Interviewer: The target is 5-formyltetrahydrofolate cyclo-ligase from Gammaproteobacteria.

Target sequence: MDTRQALRNQMRQQRRQLSQLQQQQAADKAAQRLINYCHEQSIKSIALYLSFDGELSTKTAIQRLWQQHINVCVPVIHPFSKHHLVFIEYTPTSAMQLNKFGIEEPVLECHKIVPKNELDVIVTPLVAFDRQGNRLGMGGGFYDRLLASDDAPTAIGYAHDVQRLESLPVASWDMPLPCIITPSHTYRF

Starting minibinder: MEEPFKKASEKYFEELFRLFDNHVEILRKKGRYHPEAEKAWEKLRKRSKEVSKKLYGKELNYFR

Backbone model:
């Protein structure tokens, strides 16, 4: 088992120890920080993952973004590629379906696909990050490939406070992020 | 999925990927509501149904 997988296992265990109340309090605090970020940066269009498996919940953030009339998109795995994400406009009335993992995602519709160049910011999930903004992702490489392109939108992290480490081993580093939001702080690098 | 089935499906999925990518490129260059975007989408939907019948014996359609 390599260092990256060991860190992923450790962080997932710590994340699972949060109670439902702790998860909701974290979601509320982080959502307020994200709204403040969107105001400061004049964000009109933002992509957020739909959280699962103890990830910092994006549900409150999405509801508040809708109230701010900010366009919300969600990533789904490209139906014909193992390696790419597609961004789909997400509204309170979006038609939803279950993907092959049993997780809800918006239905792909002609006018709902959002090219990545229309996104002002992408909220990127992560397993861990350090004081310098280095991060460890979930291992699929989707966001690393996206962020490596010349026309990539700005990416920010969204994580529980416990996912912050003093340093990540160099072998664990994925693409760094300029900003990471946690319930307790907005880290800028 | 069995290995021979995966090899055949990879070729079809590469074709469908290109059709999807063409649709997205039209959205990017000409706007989401441009008539060419809808045409490209319908071409993708039609081909996706054909491929689903060939691979799975039925229409699997995640598109609207």
């Amino acid at each position: 088992m390599d260092t990256r997988q060991a860190l992923r296992n450790q962080m997932r265990q710590q994340r699972r120890q949060l109670s439902q109340l702790q998860q909701q309090q974290a979601a509320d605090k982080a959502a307020q920080r994200l709204i403040n970020y969107c105001h400061e940066q004049s964000i009109k269009s933002i992509a957020l993952y739909l959280s699962f498996d103890g990830e910092l919940s994006t549900k409150t953030a999405i509801q508040r973004l809708w109230q701010q009339h900010i366009n919300v998109c969600v990533p789904v795995i490209h139906p014909f590629s193992k390696h790419h994400l597609v961004f789909i406009e997400y509204t309170p009335t979006s038609a939803m379906q279950l993907n092959k993992f049993g997780i809800e995602e918006p239905v792909l519709e002609c006018h709902k696909i959002v090219p990545k160049n229309e996104l002002d910011v992408i909220v990127t999930p992560l397993v861990a990050f350090d004081r310098q903004g280095n991060r460890l992702g979930m291992g699929g490489g989707f966001y690393d490939r996206l962020l490596a392109s010349d026309d990539a939108p700005t990416a920010i992290g969204y994580a529980h406070d416990v996912q912050r480490l003093e340093s990540l081993p160099v072998a664990s580093w994925d693409m760094p992020l300029p900003c990471i939001i946690t319930p307790s702080h907005t880290y800028r690098f | 999925m069995e290995e021979p089935f995966k090899k055949a499906s990879e070729k079809y999925f590469e074709e469908l990927f290109r059709l999807f990518d063409n649709h997205v490129e039209i959205l990017r260059k000409k706007g989401r509501y441009h008539p060419e975007a809808e045409k490209a989408w319908e071409k993708l939907r039609k081909r996706s149904k054909e491929v689903s019948k060939k691979l799975y014996g039925k229409e699997l359609n995640y598109f609207r």

Designer: Every structure and binding effect discussed here is computed, not measured.

Interviewer: What does the binder substitution pair E38H/R64K do?

Designer: Predicted binding is essentially unchanged. K64 loses arginine's salt bridge to target E109 but keeps the backbone hydrogen bond with target L108. Position 38 only grazes the target either way. The start remains the running best.

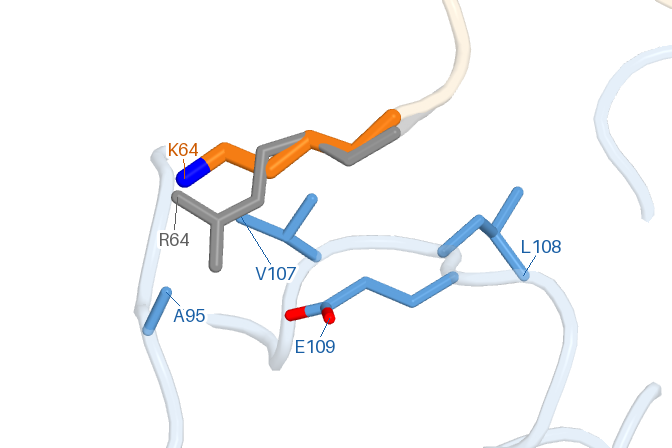
R64K near target V107, L108 and E109, with the old side chain gray, the new one orange and target residues blue. Here and below, any dashes link polar atoms that lie close in one sampled model; the text counts only contacts that most of the models share.

Interviewer: And R28G/R64H?

Designer: The predicted effect is neutral, so neither is kept. G28 trades arginine's packing against target P115 and N117 for a backbone hydrogen bond to N117. H64, like lysine, keeps its backbone bond without the salt bridge, suggesting that bridge is dispensable.

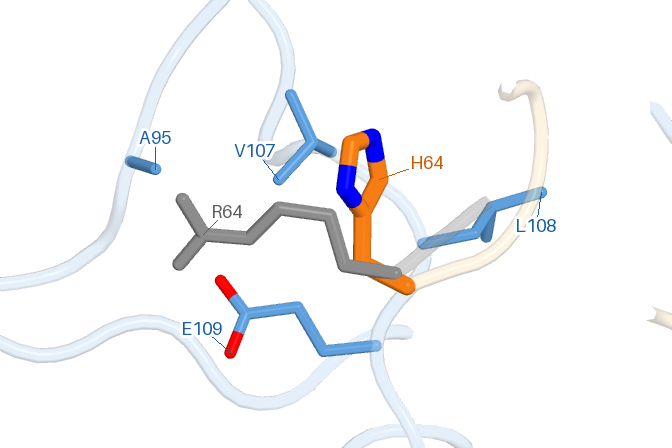
R64H beside target V107, L108 and E109.

Interviewer: What about L16I/L27A?

Designer: The pair is expected neither to help nor to hurt, and the start stays. I16 still meets target F80, although binder F17 and F20 lose it. The small A27 leaves target I113 and just brushes P115.

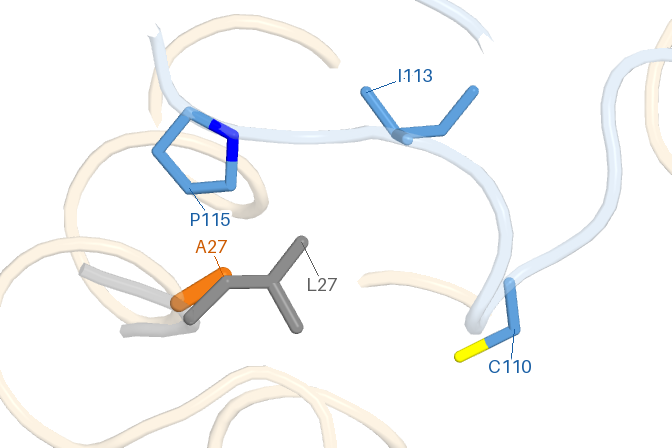
L27A with target C110, I113 and P115.

Interviewer: How does L27T fare alone?

Designer: It is predicted to improve binding and becomes the running best. T27 retains target P115 and gives up I113, which binder H23 picks up. Binder R32 and E38 gain packing against target H111 and C110, respectively. Perhaps threonine makes room for neighbors while reaching P115 better than alanine.

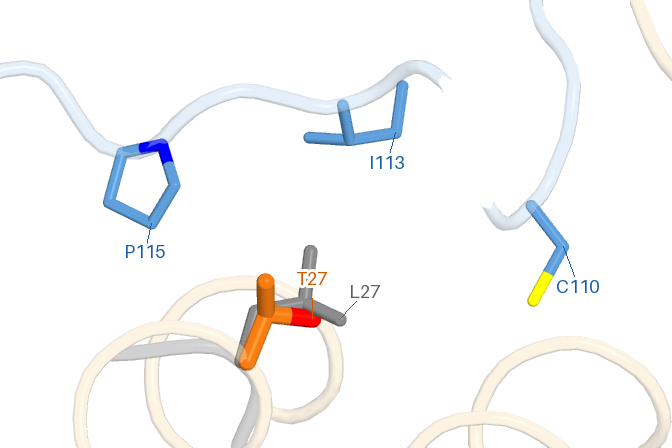
L27T with target C110, I113 and P115.

Interviewer: What happens on adding F20I/R32H?

Designer: A large predicted loss, so both are dropped. Beforehand, F20 nestles against target H78, P79, V86 and I113, while R32 forms a salt bridge with target E89 and a hydrogen bond to the H111 backbone. The variant cannot be placed reliably, so its contacts are unknown, and either substitution could be responsible.

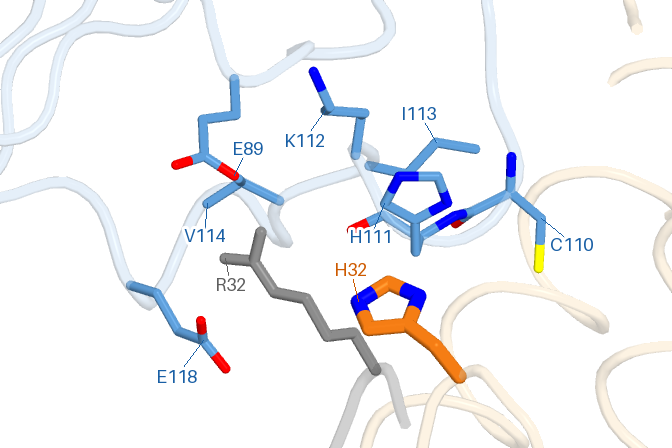
R32H among target residues including E89, H111 and E118.

Interviewer: And V24L/L44D?

Designer: That is computed to be strongly unfavorable and is discarded. V24 rests on target P115, whereas L24 only skims it and I113. Position 44 hardly reaches target F80 before or after, but binder H23 loses target C110 and binder F63 loses target P79. A charge replacing leucine may disturb the binder's hydrophobic packing.

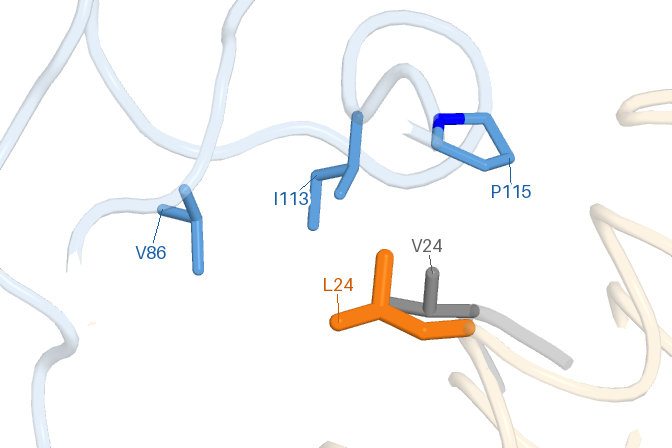
V24L near target V86, I113 and P115.

Interviewer: What does F17K/V24L give?

Designer: A predicted gain, and both join L27T in the running best. K17 keeps only target F80 from phenylalanine's contacts with H78, F80, S81 and H84, while binder D21 gains a hydrogen bond to H78. Position 24 shifts from target P115 to V86, a suitable hydrophobic partner for leucine. Neither substitution is isolated, but L44D now looks the likelier culprit in the previous round.

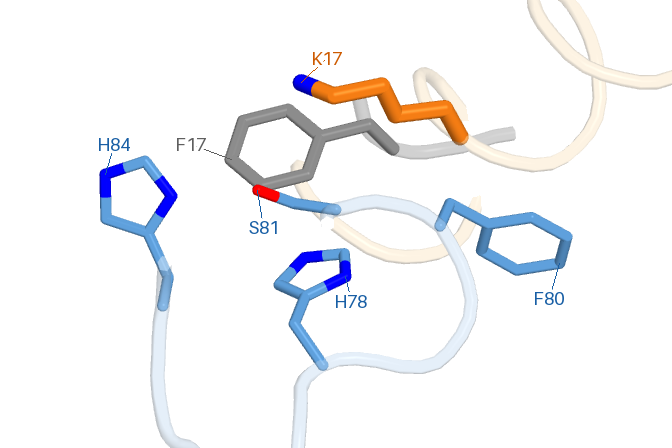
F17K with target H78, F80, S81 and H84.

Interviewer: How about Y12D/F13R?

Designer: The predicted effect is positive, and both are carried forward. Position 12 has no lasting target contact either way, and R13 largely gives up phenylalanine's hold on target F80. Binder E3 gains target K100, while binder Y62 loses target P79. These contacts do not readily explain the gain.

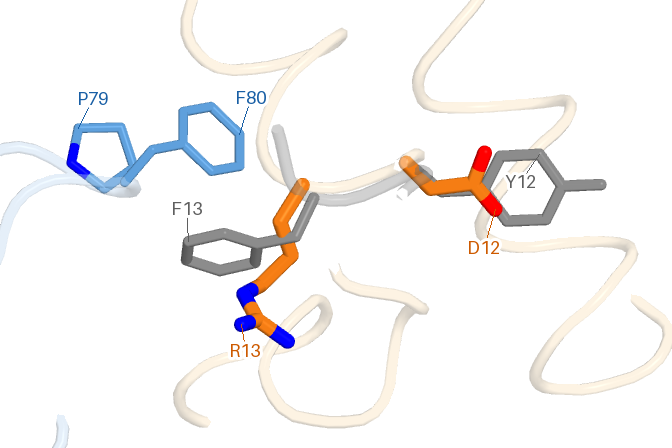
Y12D/F13R with target P79 and F80.

Interviewer: What follows from F63D?

Designer: It is expected to hurt badly, so F63 stays. The ring lies against target P79, F80 and L108, whereas aspartate reaches only L108. This substitution stands alone, and the likely reason for the loss is that a small charged group covers a nonpolar patch poorly and is costly to bury.

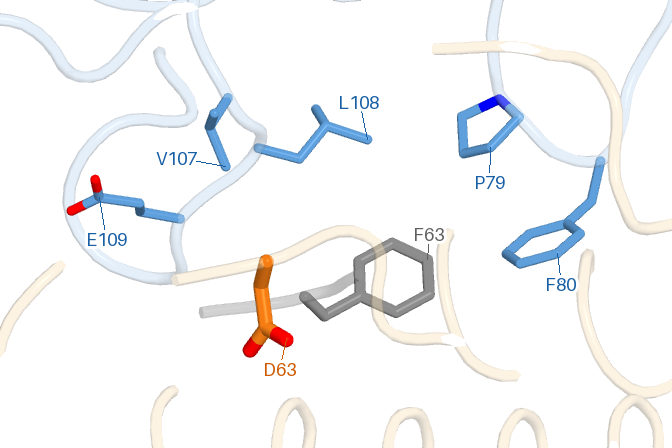
F63D near target P79, F80 and L108.

Interviewer: And E38L?

Designer: It is computed to be neutral and is not kept. Leucine loses glutamate's hydrogen bond and packing with target H111 and merely grazes C110. Binder R32 gains a backbone hydrogen bond to H111, which may compensate.

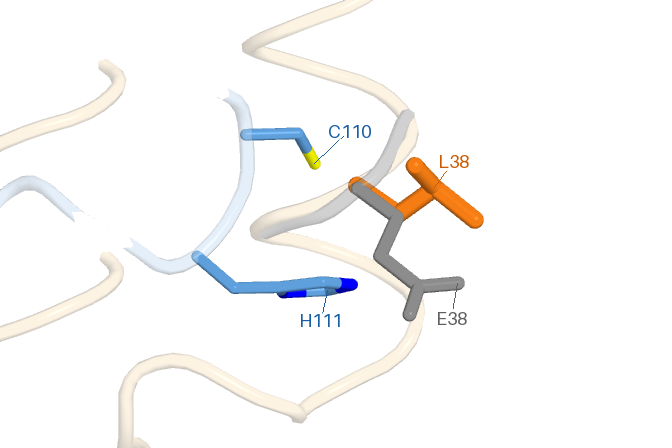
E38L beside target C110 and H111.

Interviewer: What about L16V/E38F?

Designer: The pair is predicted to impair binding, so the running best stands. V16 still touches target F80, F38 exchanges target H111 for C110, and binder E3 loses its packing against target K100. Since E38L sheds the same hydrogen bond without penalty, the smaller valine or the bulky ring seems a likelier cause.

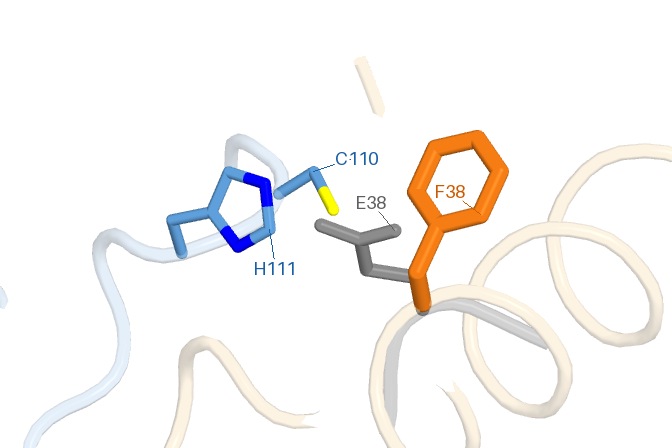
E38F beside target C110 and H111.

Interviewer: How does E2Y/R28Y compare?

Designer: No appreciable change is predicted, and neither is adopted. Y2 adds target N99 to its K100 contact, but binder E3 loses its salt bridge with K100. Y28 swaps the backbone bond to target N117 for packing against P115. The gains and losses may cancel.

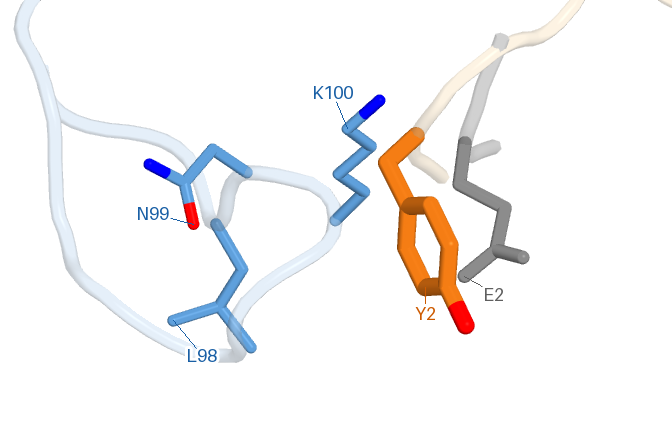
E2Y with target L98, N99 and K100.

Interviewer: And K17H/R28M?

Designer: Predicted binding stays level, and the running best is retained. H17 adds a hydrogen bond to the backbone of target F80. M28 keeps the bond to target N117 and lies along P115, K116 and N117. Extra contacts need not mean stronger modelled binding.

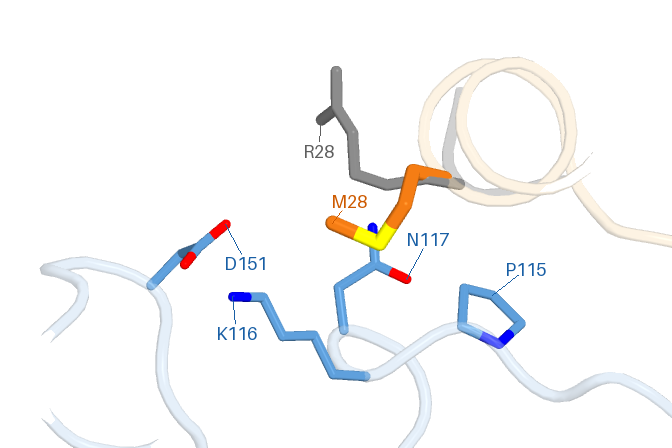
R28M near target P115, K116 and N117.

Interviewer: What does L16F/R64E do?

Designer: The predicted effect is negative, so both are set aside. F16 still meets target F80, and E64 preserves the contacts with target V107, L108 and E109, although binder E2 loses target K100. Glutamate may repel E109, unlike the tolerated lysine and histidine, or the larger F16 may fit poorly. This round cannot separate them.

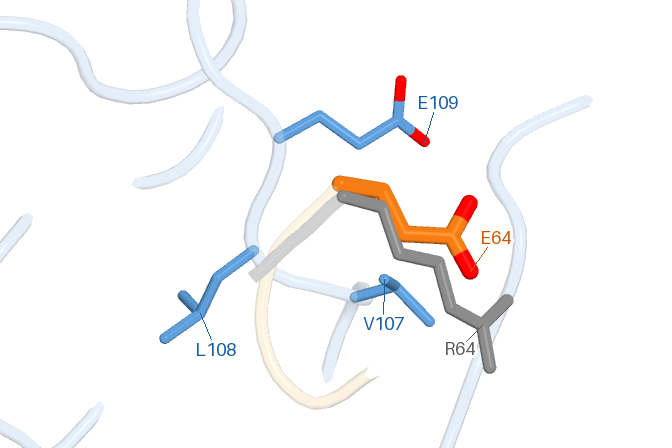
R64E beside target V107, L108 and E109.

Interviewer: And E38I/E42K?

Designer: Neither gain nor loss is predicted, leaving the running best unchanged. I38 sits against target H111 without the hydrogen bond, and binder R32 again gains a backbone bond there. Position 42 makes no persistent target contact with either charge.

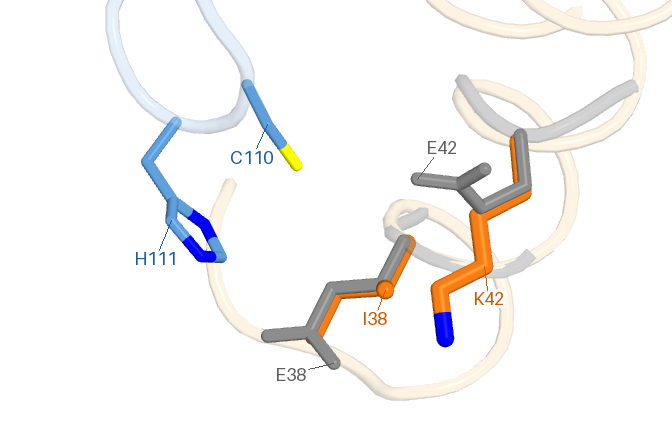
E38I/E42K with target C110 and H111.

Interviewer: Which design ranks best overall?

Designer: The one carrying Y12D/F13R/F17K/V24L/L27T. It shows a large predicted gain over the start, and its interface is modelled with confidence.

Its sequence: MEEPFKKASEKDREELKRLFDNHLEITRKKGRYHPEAEKAWEKLRKRSKEVSKKLYGKELNYFR

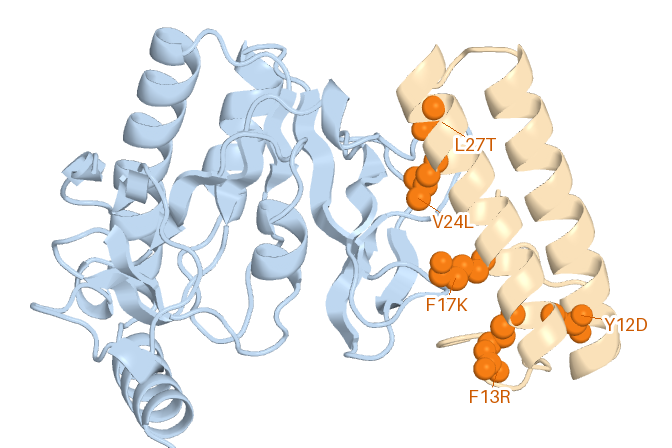
The whole final complex, with the target pale blue, the binder pale orange and side chains that differ from the start as orange spheres.

Interviewer: What does this target want from a binder?

Designer: The predictions favor hydrophobic cover for target P79, F80, V86 and L108. Binder F63 is the clearest case for an aromatic ring. Binder F20 shares that surface, and W41 covers target L108 through C110 and I113, though it is never varied. They also favor keeping binder R32, whose long positive side chain reaches target E89 and E118, although its importance cannot be separated from that of F20.

Elsewhere on the binder, they favor threonine at 27 against target P115, lysine at 17 together with leucine at 24, and aspartate at 12 together with arginine at 13. Position 28 appears tolerant, and 38 accepts glutamate, leucine or isoleucine. Position 64 bonds to target L108 through its backbone and accepts arginine, lysine or histidine.

The predictions argue against aspartate at binder position 63 and against F20I/R32H. With less certainty, because each comes paired with another substitution, they also disfavor aspartate at 44, glutamate at 64, phenylalanine at 38, and valine or phenylalanine in place of L16.